# Designing a minibinder for CsgC

The target is the curli assembly protein CsgC from Hymenobacter, or possibly one domain of it. The binding site lies almost entirely on its β-strands.

Target sequence: MKRVPLVLAALLAQPGGAFVQVPVPPCQARLELTQHDQLLTVAGHCRSTAPAPAHYRYQLLVTRQSRAGRSQNSQGGEFMLLPNQDLVLSQVRVSALAHDEYQAKLLIFDLQGQIVARDSAGQGTAMH

Starting 78-residue minibinder: NKQTIKIIIDYPEDEELDLLKYLDLDEKFQKKIERLVDKLLKKDDDDEIEYEDDDVKIKIKMKKKKGRIELDIDLDIN

Here is the predicted structure of the unmutated complex.
């Protein structure tokens, strides 16, 4: 009399395919901030998490407020992102003095205009 | 391939503005854009300029007020 192993018990103990599948964004947006000689460089990155090439649009917005003035820099365009690619979209330079406030946003849009990824960063004197 | 750049600067009226400090563009077109911006800066009025060669079409609009500059750049890269 052969004991047949319960293959169903092994399938029940194998939750890999039964794990909750969380929808994953097709890409990830990342701001890279580099300061040198009182200049802040804000670079926008997009890294693919999709298995196929896709087309996107981006907007990189950087605002700066200081006692000396205010600036807004908005850069945008279309790009294609290949699987496993990490792409630098554009860069913005702003003054980065200790009392300056800045805010940076990177938005990634699909061709239907839906936001599929974003990142933001800021520095300010909003402290008391 | 299309790219847009919009820059708005508010600055103290009695200070000289170095607009080129705010331009960090693609190296291929940086000098062309700087030359076009310089032409617009020398004018007193709001104006626009278009440039086209085999590699790129560039359109730049500039609005100027005392203490404020708005710059819109459209690039169509071949």
């Amino acid at each position: 009399m052969k004991r047949v192993p319960l293959v169903l018990a092994a399938l029940l103990a194998q939750p890999g395919g039964a794990f909750v599948q969380v929808p994953v964004p097709p890409c990830q947006a990342r701001l890279e901030l580099t300061q040198h000689d009182q200049l802040l460089t804000v670079a926008g990155h997009c890294r693919s998490t999709a298995p196929a090439p896709a087309h996107y649009r981006y907007q990189l917005l950087v605002t700066r407020q200081s006692r000396a003035g205010r600036s807004q820099n908005s850069q945008g365009g279309e790009f294609m992102l290949l699987p496993n690619q990490d792409l630098v979209l554009s860069q913005v330079r702003v003054s980065a003095l200790a009392h300056d406030e800045y805010q940076a946003k990177l938005l990634i849009f699909d061709l239907q205009g839906q936001i599929v990824a974003r990142d933001s960063a800021g520095q300010g004197t909003a402290m008391h | 391939n299309k790219q847009t750049i919009k820059i708005i600067i508010d600055y103290p009226e009695d200070e000289e503005l170095d607009l080129l400090k705010y331009l960090d563009l693609d190296e291929k077109f940086q000098k062309k854009i700087e030359r076009l911006v310089d032409k617009l800066l020398k004018k007193d009025d709001d104006d626009e300029i278009e440039y086209e060669d085999d590699d790129v079409k560039i359109k730049i609009k500039m609005k100027k007020k005392k203490g404020r500059i708005e710059l819109d750049i459209d690039l169509d890269i071949n």

Every structure and outcome here is computed, and none comes from an experiment. At the start, the binder's first strand pairs with the target strand spanning R70 to G76, while a binder loop reaches target R93. Each candidate makes changes to the baseline, the best binder so far.

## K6N

Binder K6 forms a backbone hydrogen bond with target S74. Is K6N better, worse or tied?

The prediction is a tie, so the baseline stays. N6 keeps the bond, and binder D24 gains contact with target Q91. Pairing through the backbone probably makes either side chain acceptable.

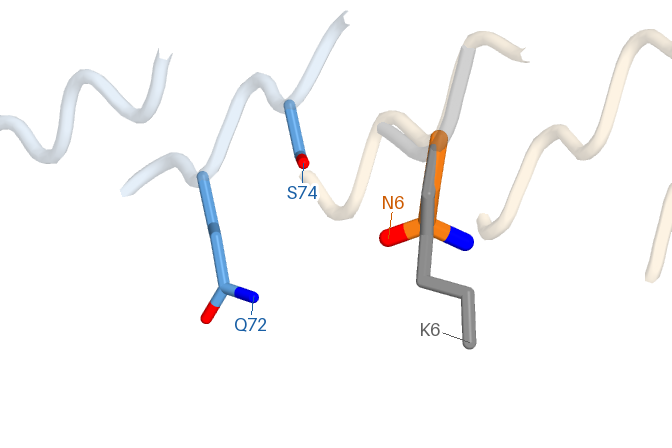
K6N beside target Q72 and S74, with the old side chain gray, the new one orange and target residues blue. Dashes in these pictures mark polar contacts in a single prediction; the text counts only contacts that most of the models share.

## T4S

Binder T4 pairs with the backbone of target G76. Would T4S be a step backward?

No, in the model it is more like standing still, and T4 stays. Serine pairs the same way, suggesting that threonine's extra methyl group adds little.

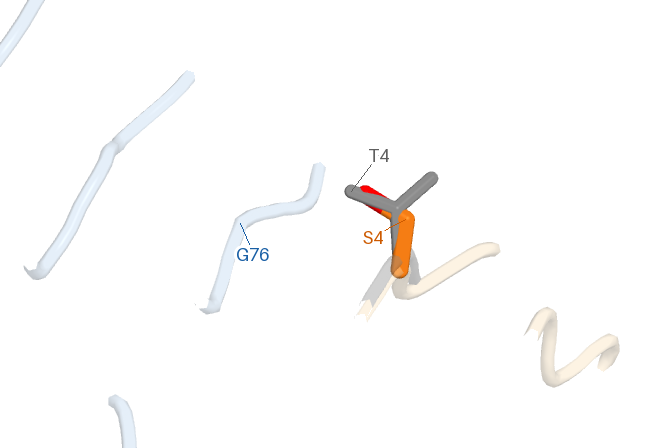
T4S beside target G76.

## K2S

Binder K2 only grazes target G76, G77 and E78. Does K2S give the target a stronger partner?

No, the predicted partner is equivalent, and K2 stays. S2 brushes target G77 and E78, while binder D10 stops resting against target R70. The lysine apparently has little to lose.

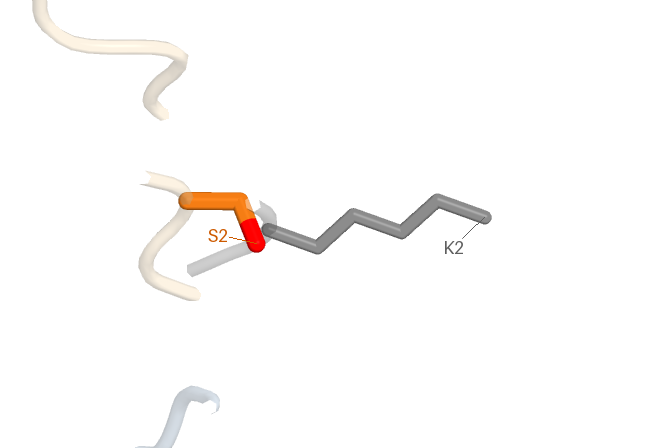
K2S, with no target residue close enough to draw.

## N1H, P12V and R68W

Binder N1 skims target E78, binder P12 rests on target A68, and binder R68 sits near the like charge of target R70. How do N1H, P12V and R68W rate together?

They are predicted to be worse and are dropped. The binder cannot be placed reliably, so contacts cannot explain the loss, and no single change can be blamed.

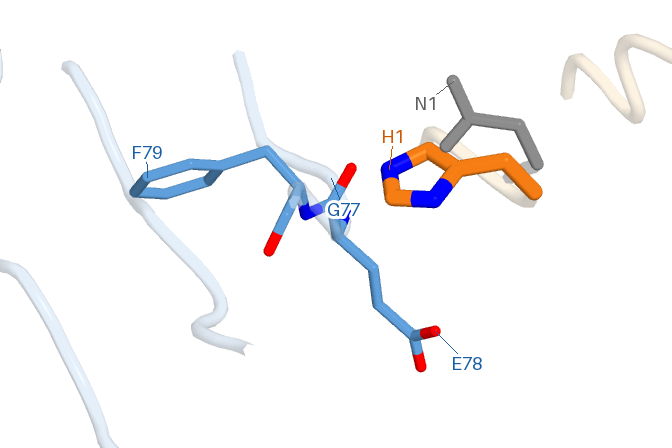
N1H laid onto the baseline pose, beside target G77, E78 and F79.

## D24F

In the binder loop, D24 lies against target R93 and forms a salt bridge with it. Would D24F set the binder back?

No, it is a predicted step forward and becomes the baseline. F24 gives up the salt bridge and leans on target Q91. Surface buried by the ring may outweigh the lost charge pair in this setting.

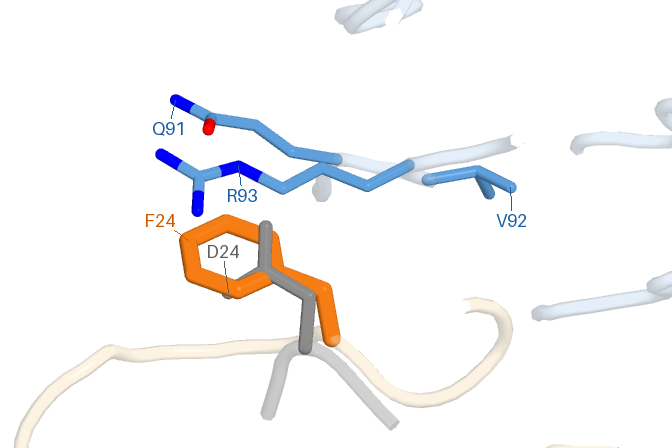
D24F beside target Q91, V92 and R93.

## I8V

Binder I8, in the first strand, pairs with the backbone of target Q72. Does I8V make a stronger partner?

No, the two come out about equal in the model, and I8 stays. Valine preserves the pairing, plausibly because both side chains are β-branched, a shape that suits strands.

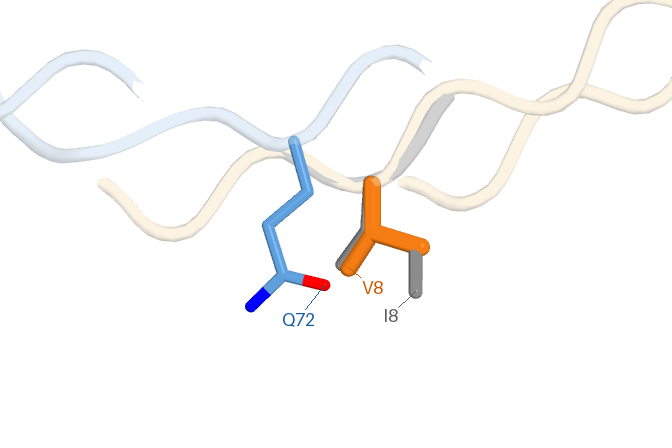
I8V beside target Q72.

## Y22F

Binder loop residue Y22 hydrogen-bonds to target R64 and, through its backbone, to target N73. Is Y22F a gain, a loss or a tie?

It is a computed tie, and Y22 stays. F22 loses both bonds but settles against target S71, so ring packing may compensate.

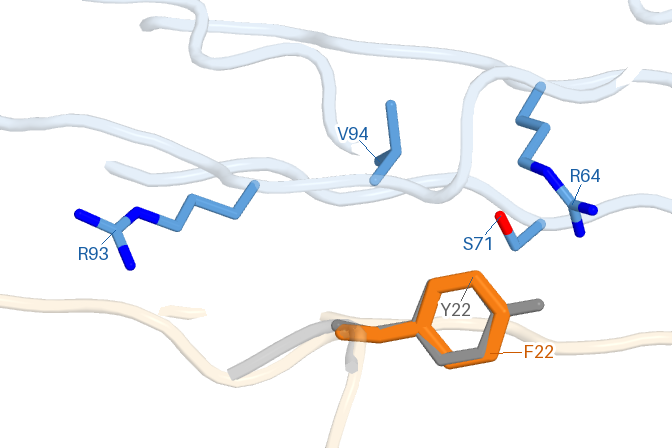
Y22F among target R64, S71, R93 and V94.

## I5V

Binder I5 extends from the first strand to rest on target Q75. Would I5V be a step backward?

Yes, predicted binding worsens, so I5 stays. V5 still touches target Q75, and binder Y22 gains a hydrogen bond to target S95, so the contacts alone do not explain the loss. Valine, one carbon smaller, may fill the space less well.

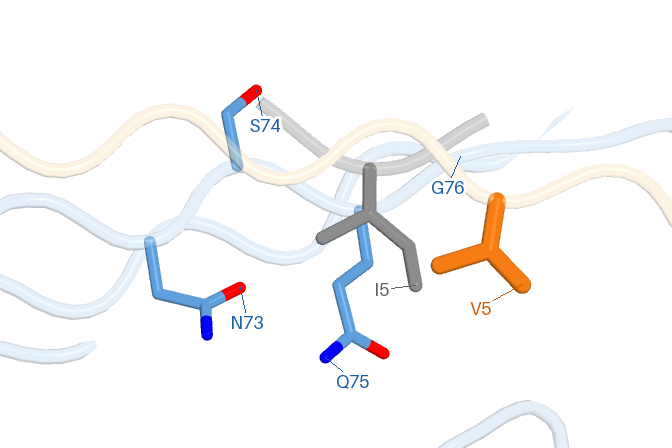
I5V beside target N73, S74, Q75 and G76.

## I7E, K21Y and Y22L

Binder I7 sits against target N73, binder K21 grazes target R93, and binder Y22 bonds to target R64 and N73. Do I7E, K21Y and Y22L give a stronger partner?

No, the model gives a weaker one, which is dropped. The binder docks differently: E7 and L22 hold no lasting contact, and Y21 merely brushes target R93. Charging a packing position or removing the ring at 22 could each hurt, but their effects cannot be separated.

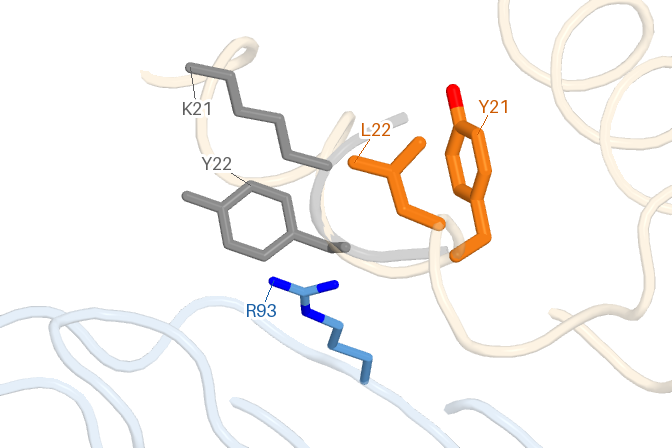
Y22L and K21Y near target R93, with the baseline laid onto the new pose.

## T4D

Binder T4 now pairs with target G76 and also hydrogen-bonds to that backbone through its side chain. Is T4D better, worse or level?

It is predicted to be level, and T4 stays. D4 keeps the pairing and trades the extra bond for packing against target G76. With serine also tolerated, the backbone seems to matter most here.

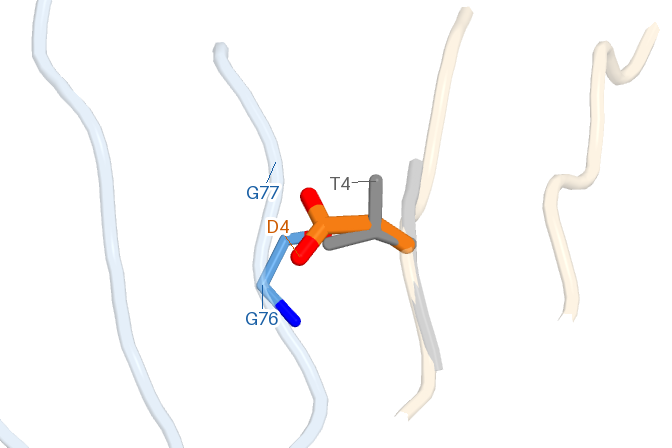
T4D beside target G76 and G77.

## K2A, I8E and K21R

Binder K2 and I8 pair with the backbones of target E78 and Q72, respectively, and binder K21 lightly touches target R93. Would K2A, I8E and K21R be a setback?

Yes, computed binding worsens, and the baseline stands. No trustworthy docking emerges. Glutamate favors strands less than isoleucine does and might loosen the pairing, but any of the changes could contribute.

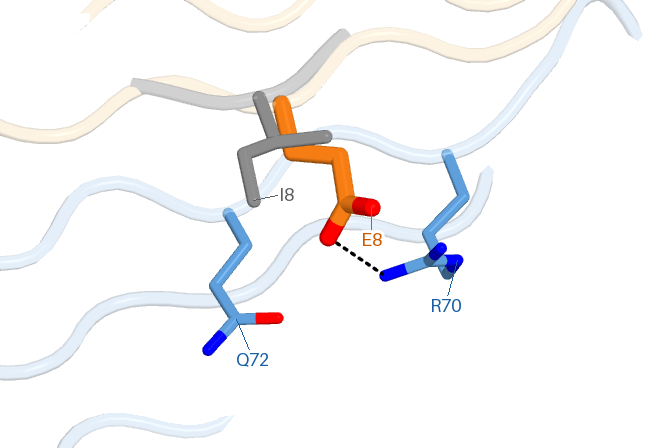
I8E beside target R70 and Q72.

## D10K

Binder D10, late in the first strand, pairs with the backbone of target R70. Does D10K offer the target a stronger partner?

No, it is predicted to be far weaker, so D10 stays. The model finds no dependable arrangement for the complex. Repulsion between the new lysine and the positive target R70 is a likely cause.

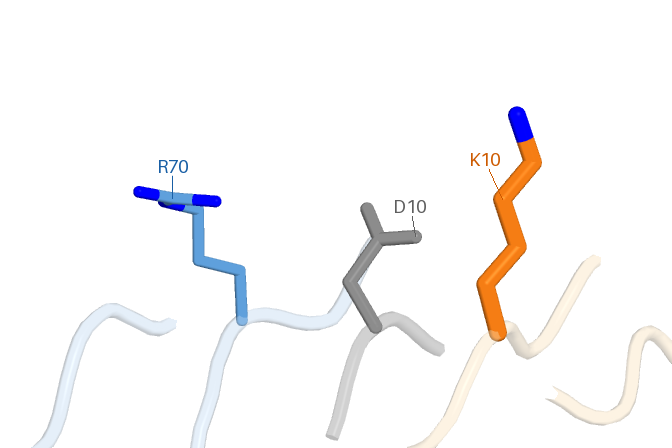
D10K laid onto the baseline pose, beside target R70.

## D10W

The same binder D10, paired with target R70, now becomes a bulky, neutral residue. Where does D10W land: ahead, behind or tied?

It ties in the prediction and is not kept. W10 retains the pairing and spreads over target R70, S71 and Q72. A negative charge thus seems optional, and lysine's trouble looks more like charge than size.

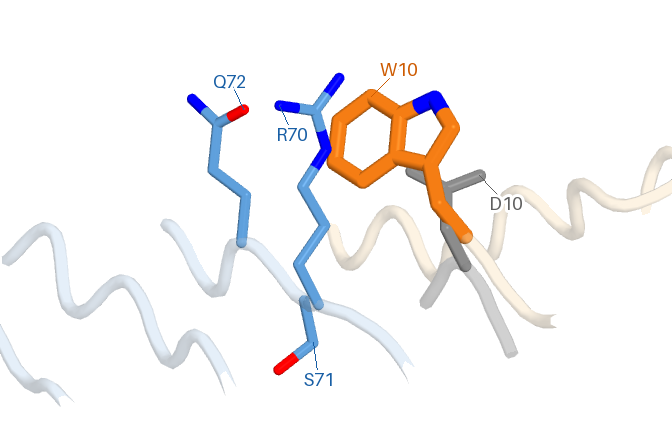
D10W beside target R70, S71 and Q72.

## K6N, L25A and R35K

Binder K6 pairs with target S74, binder loop residue L25 skims target Q91, and binder helix residue R35 has no stable target contact. Would K6N, L25A and R35K be a step backward?

No, they are a modelled step forward, and all three enter the baseline. N6 keeps the pairing, while A25 and K35 make no lasting target contact, leaving the gain unexplained. K6N alone ties on the starting design, so the benefit may come from the other changes or the combination.

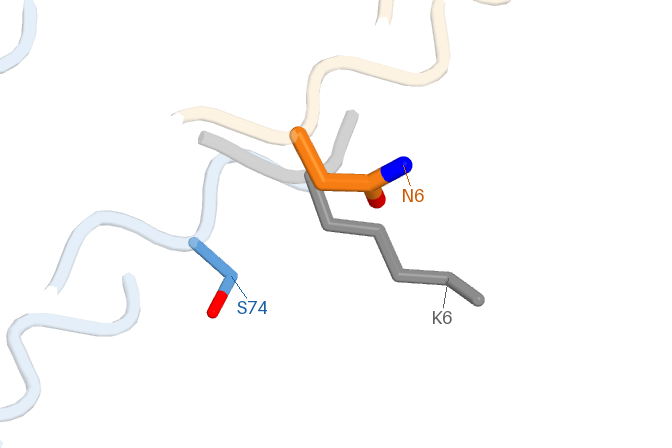
K6N beside target S74.

## L23K

Binder loop residue L23 hydrogen-bonds through its backbone to target R93. Does L23K produce a stronger partner?

No, the computed partner is far weaker, and L23 stays. The binder shifts, K23 loses the bond and only grazes target Q91, and binder T4 unpairs from target G76. Leucine may hold the loop in shape, whereas lysine brings positive charge toward target R93.

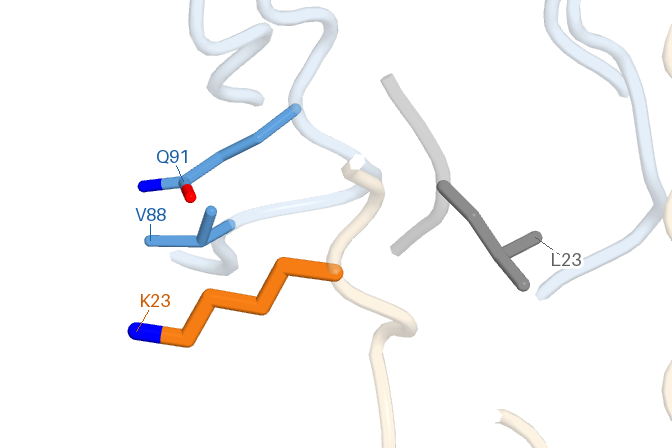
L23K near target V88 and Q91, with the baseline laid onto the new pose.

## F24D

Binder F24 rests on target Q91 and R93, and its backbone bonds to target Q75. Is F24D, which restores the starting residue, better, worse or tied?

It is predicted to be far better and becomes the baseline. D24 keeps those contacts, adding a hydrogen bond to target Q91 and a salt bridge with target R93. Binder N6 gains a hydrogen bond to target Q72, and binder I8 and D10 gain packing against target Q72 and G69, respectively.

The opposite change helps earlier, so context matters. The intervening K6N, L25A and R35K may let the loop present aspartate more favorably.

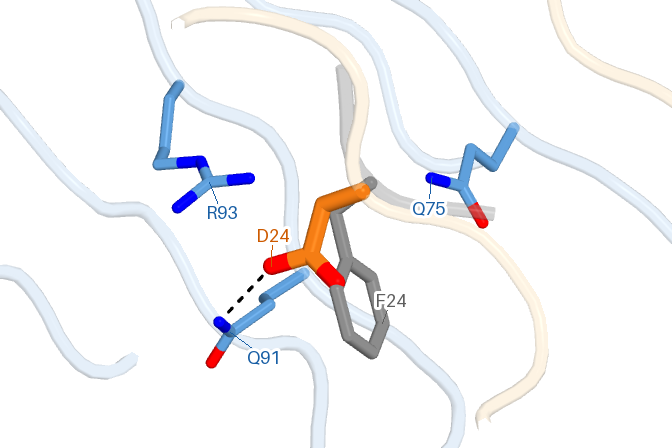
F24D beside target Q75, Q91 and R93.

## Y22H

Binder Y22 now nestles against target L39, V94 and S95, with a side-chain hydrogen bond to that serine and a backbone bond to target N73. Would Y22H lose ground?

Yes, predicted binding worsens greatly, and Y22 stays. H22 keeps only the backbone bond. Binder I9 gains contact with target S71, but binder N6, I8 and D10 lose their newly gained contacts. Since phenylalanine ties on an earlier baseline, histidine's smaller, more polar ring is the likely problem.

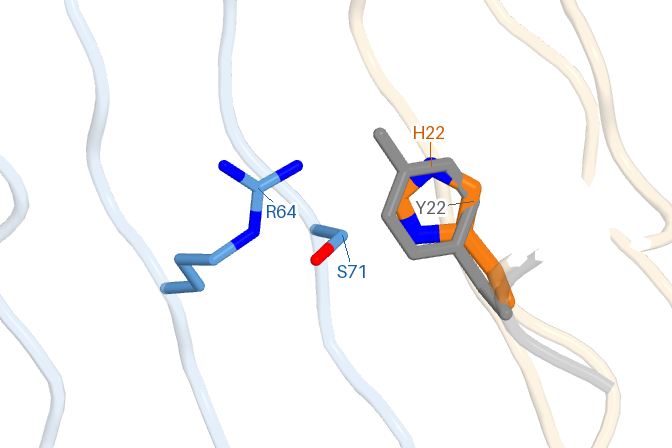
Y22H near target R64 and S71, with the baseline laid onto the new pose.

## D45G

Binder D45 sits in a loop with no lasting target contact. Does D45G give the target a stronger partner?

No, the expected binding is equivalent, and D45 stays. G45 also makes no stable contact, which probably explains the indifference.

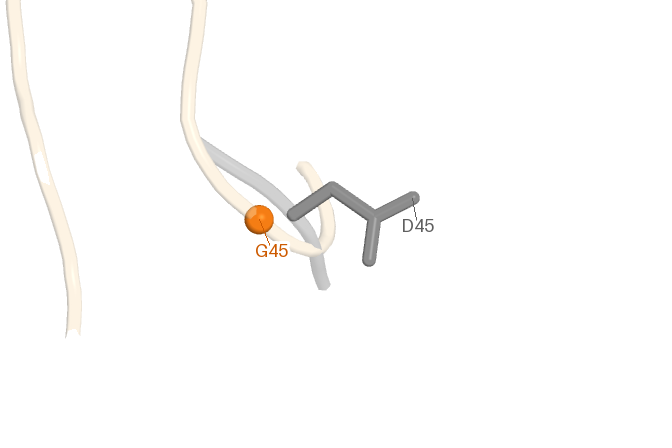
D45G, with no target residue close enough to draw.

## The resulting design

The best design is the F24D candidate, which differs from the start by K6N, L25A and R35K. It is predicted to bind far better than the start, with a confidently modelled interface.

Final sequence: NKQTINIIIDYPEDEELDLLKYLDADEKFQKKIEKLVDKLLKKDDDDEIEYEDDDVKIKIKMKKKKGRIELDIDLDIN

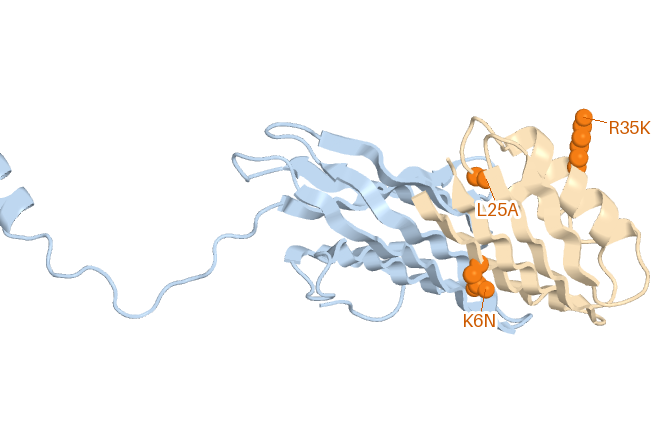
The final complex, with the target pale blue, the binder pale orange and the side chains changed by K6N, L25A and R35K as orange spheres.

## What this target wants

The predictions favor a binder strand whose positions 2, 4, 6, 8 and 10 pair with the backbones of target E78, G76, S74, Q72 and R70. These positions accept several single changes, though lysine at 10 fares very poorly. Between them, binder I5 and I7 rest on target Q75 and N73, and isoleucine is preferred to valine at 5.

The predictions also favor a binder loop with a large aromatic ring at 22 against target L39, V94 and S95, and leucine at 23. Aspartate at 24, facing target Q91 and R93, beats phenylalanine in the binder carrying N6, A25 and K35, but not in the starting one.

The models argue against positive charge at binder positions 10 and 23, both near target arginines, and against histidine at 22. Glutamate at 7 or 8 is suspect too, although each appears only alongside other changes.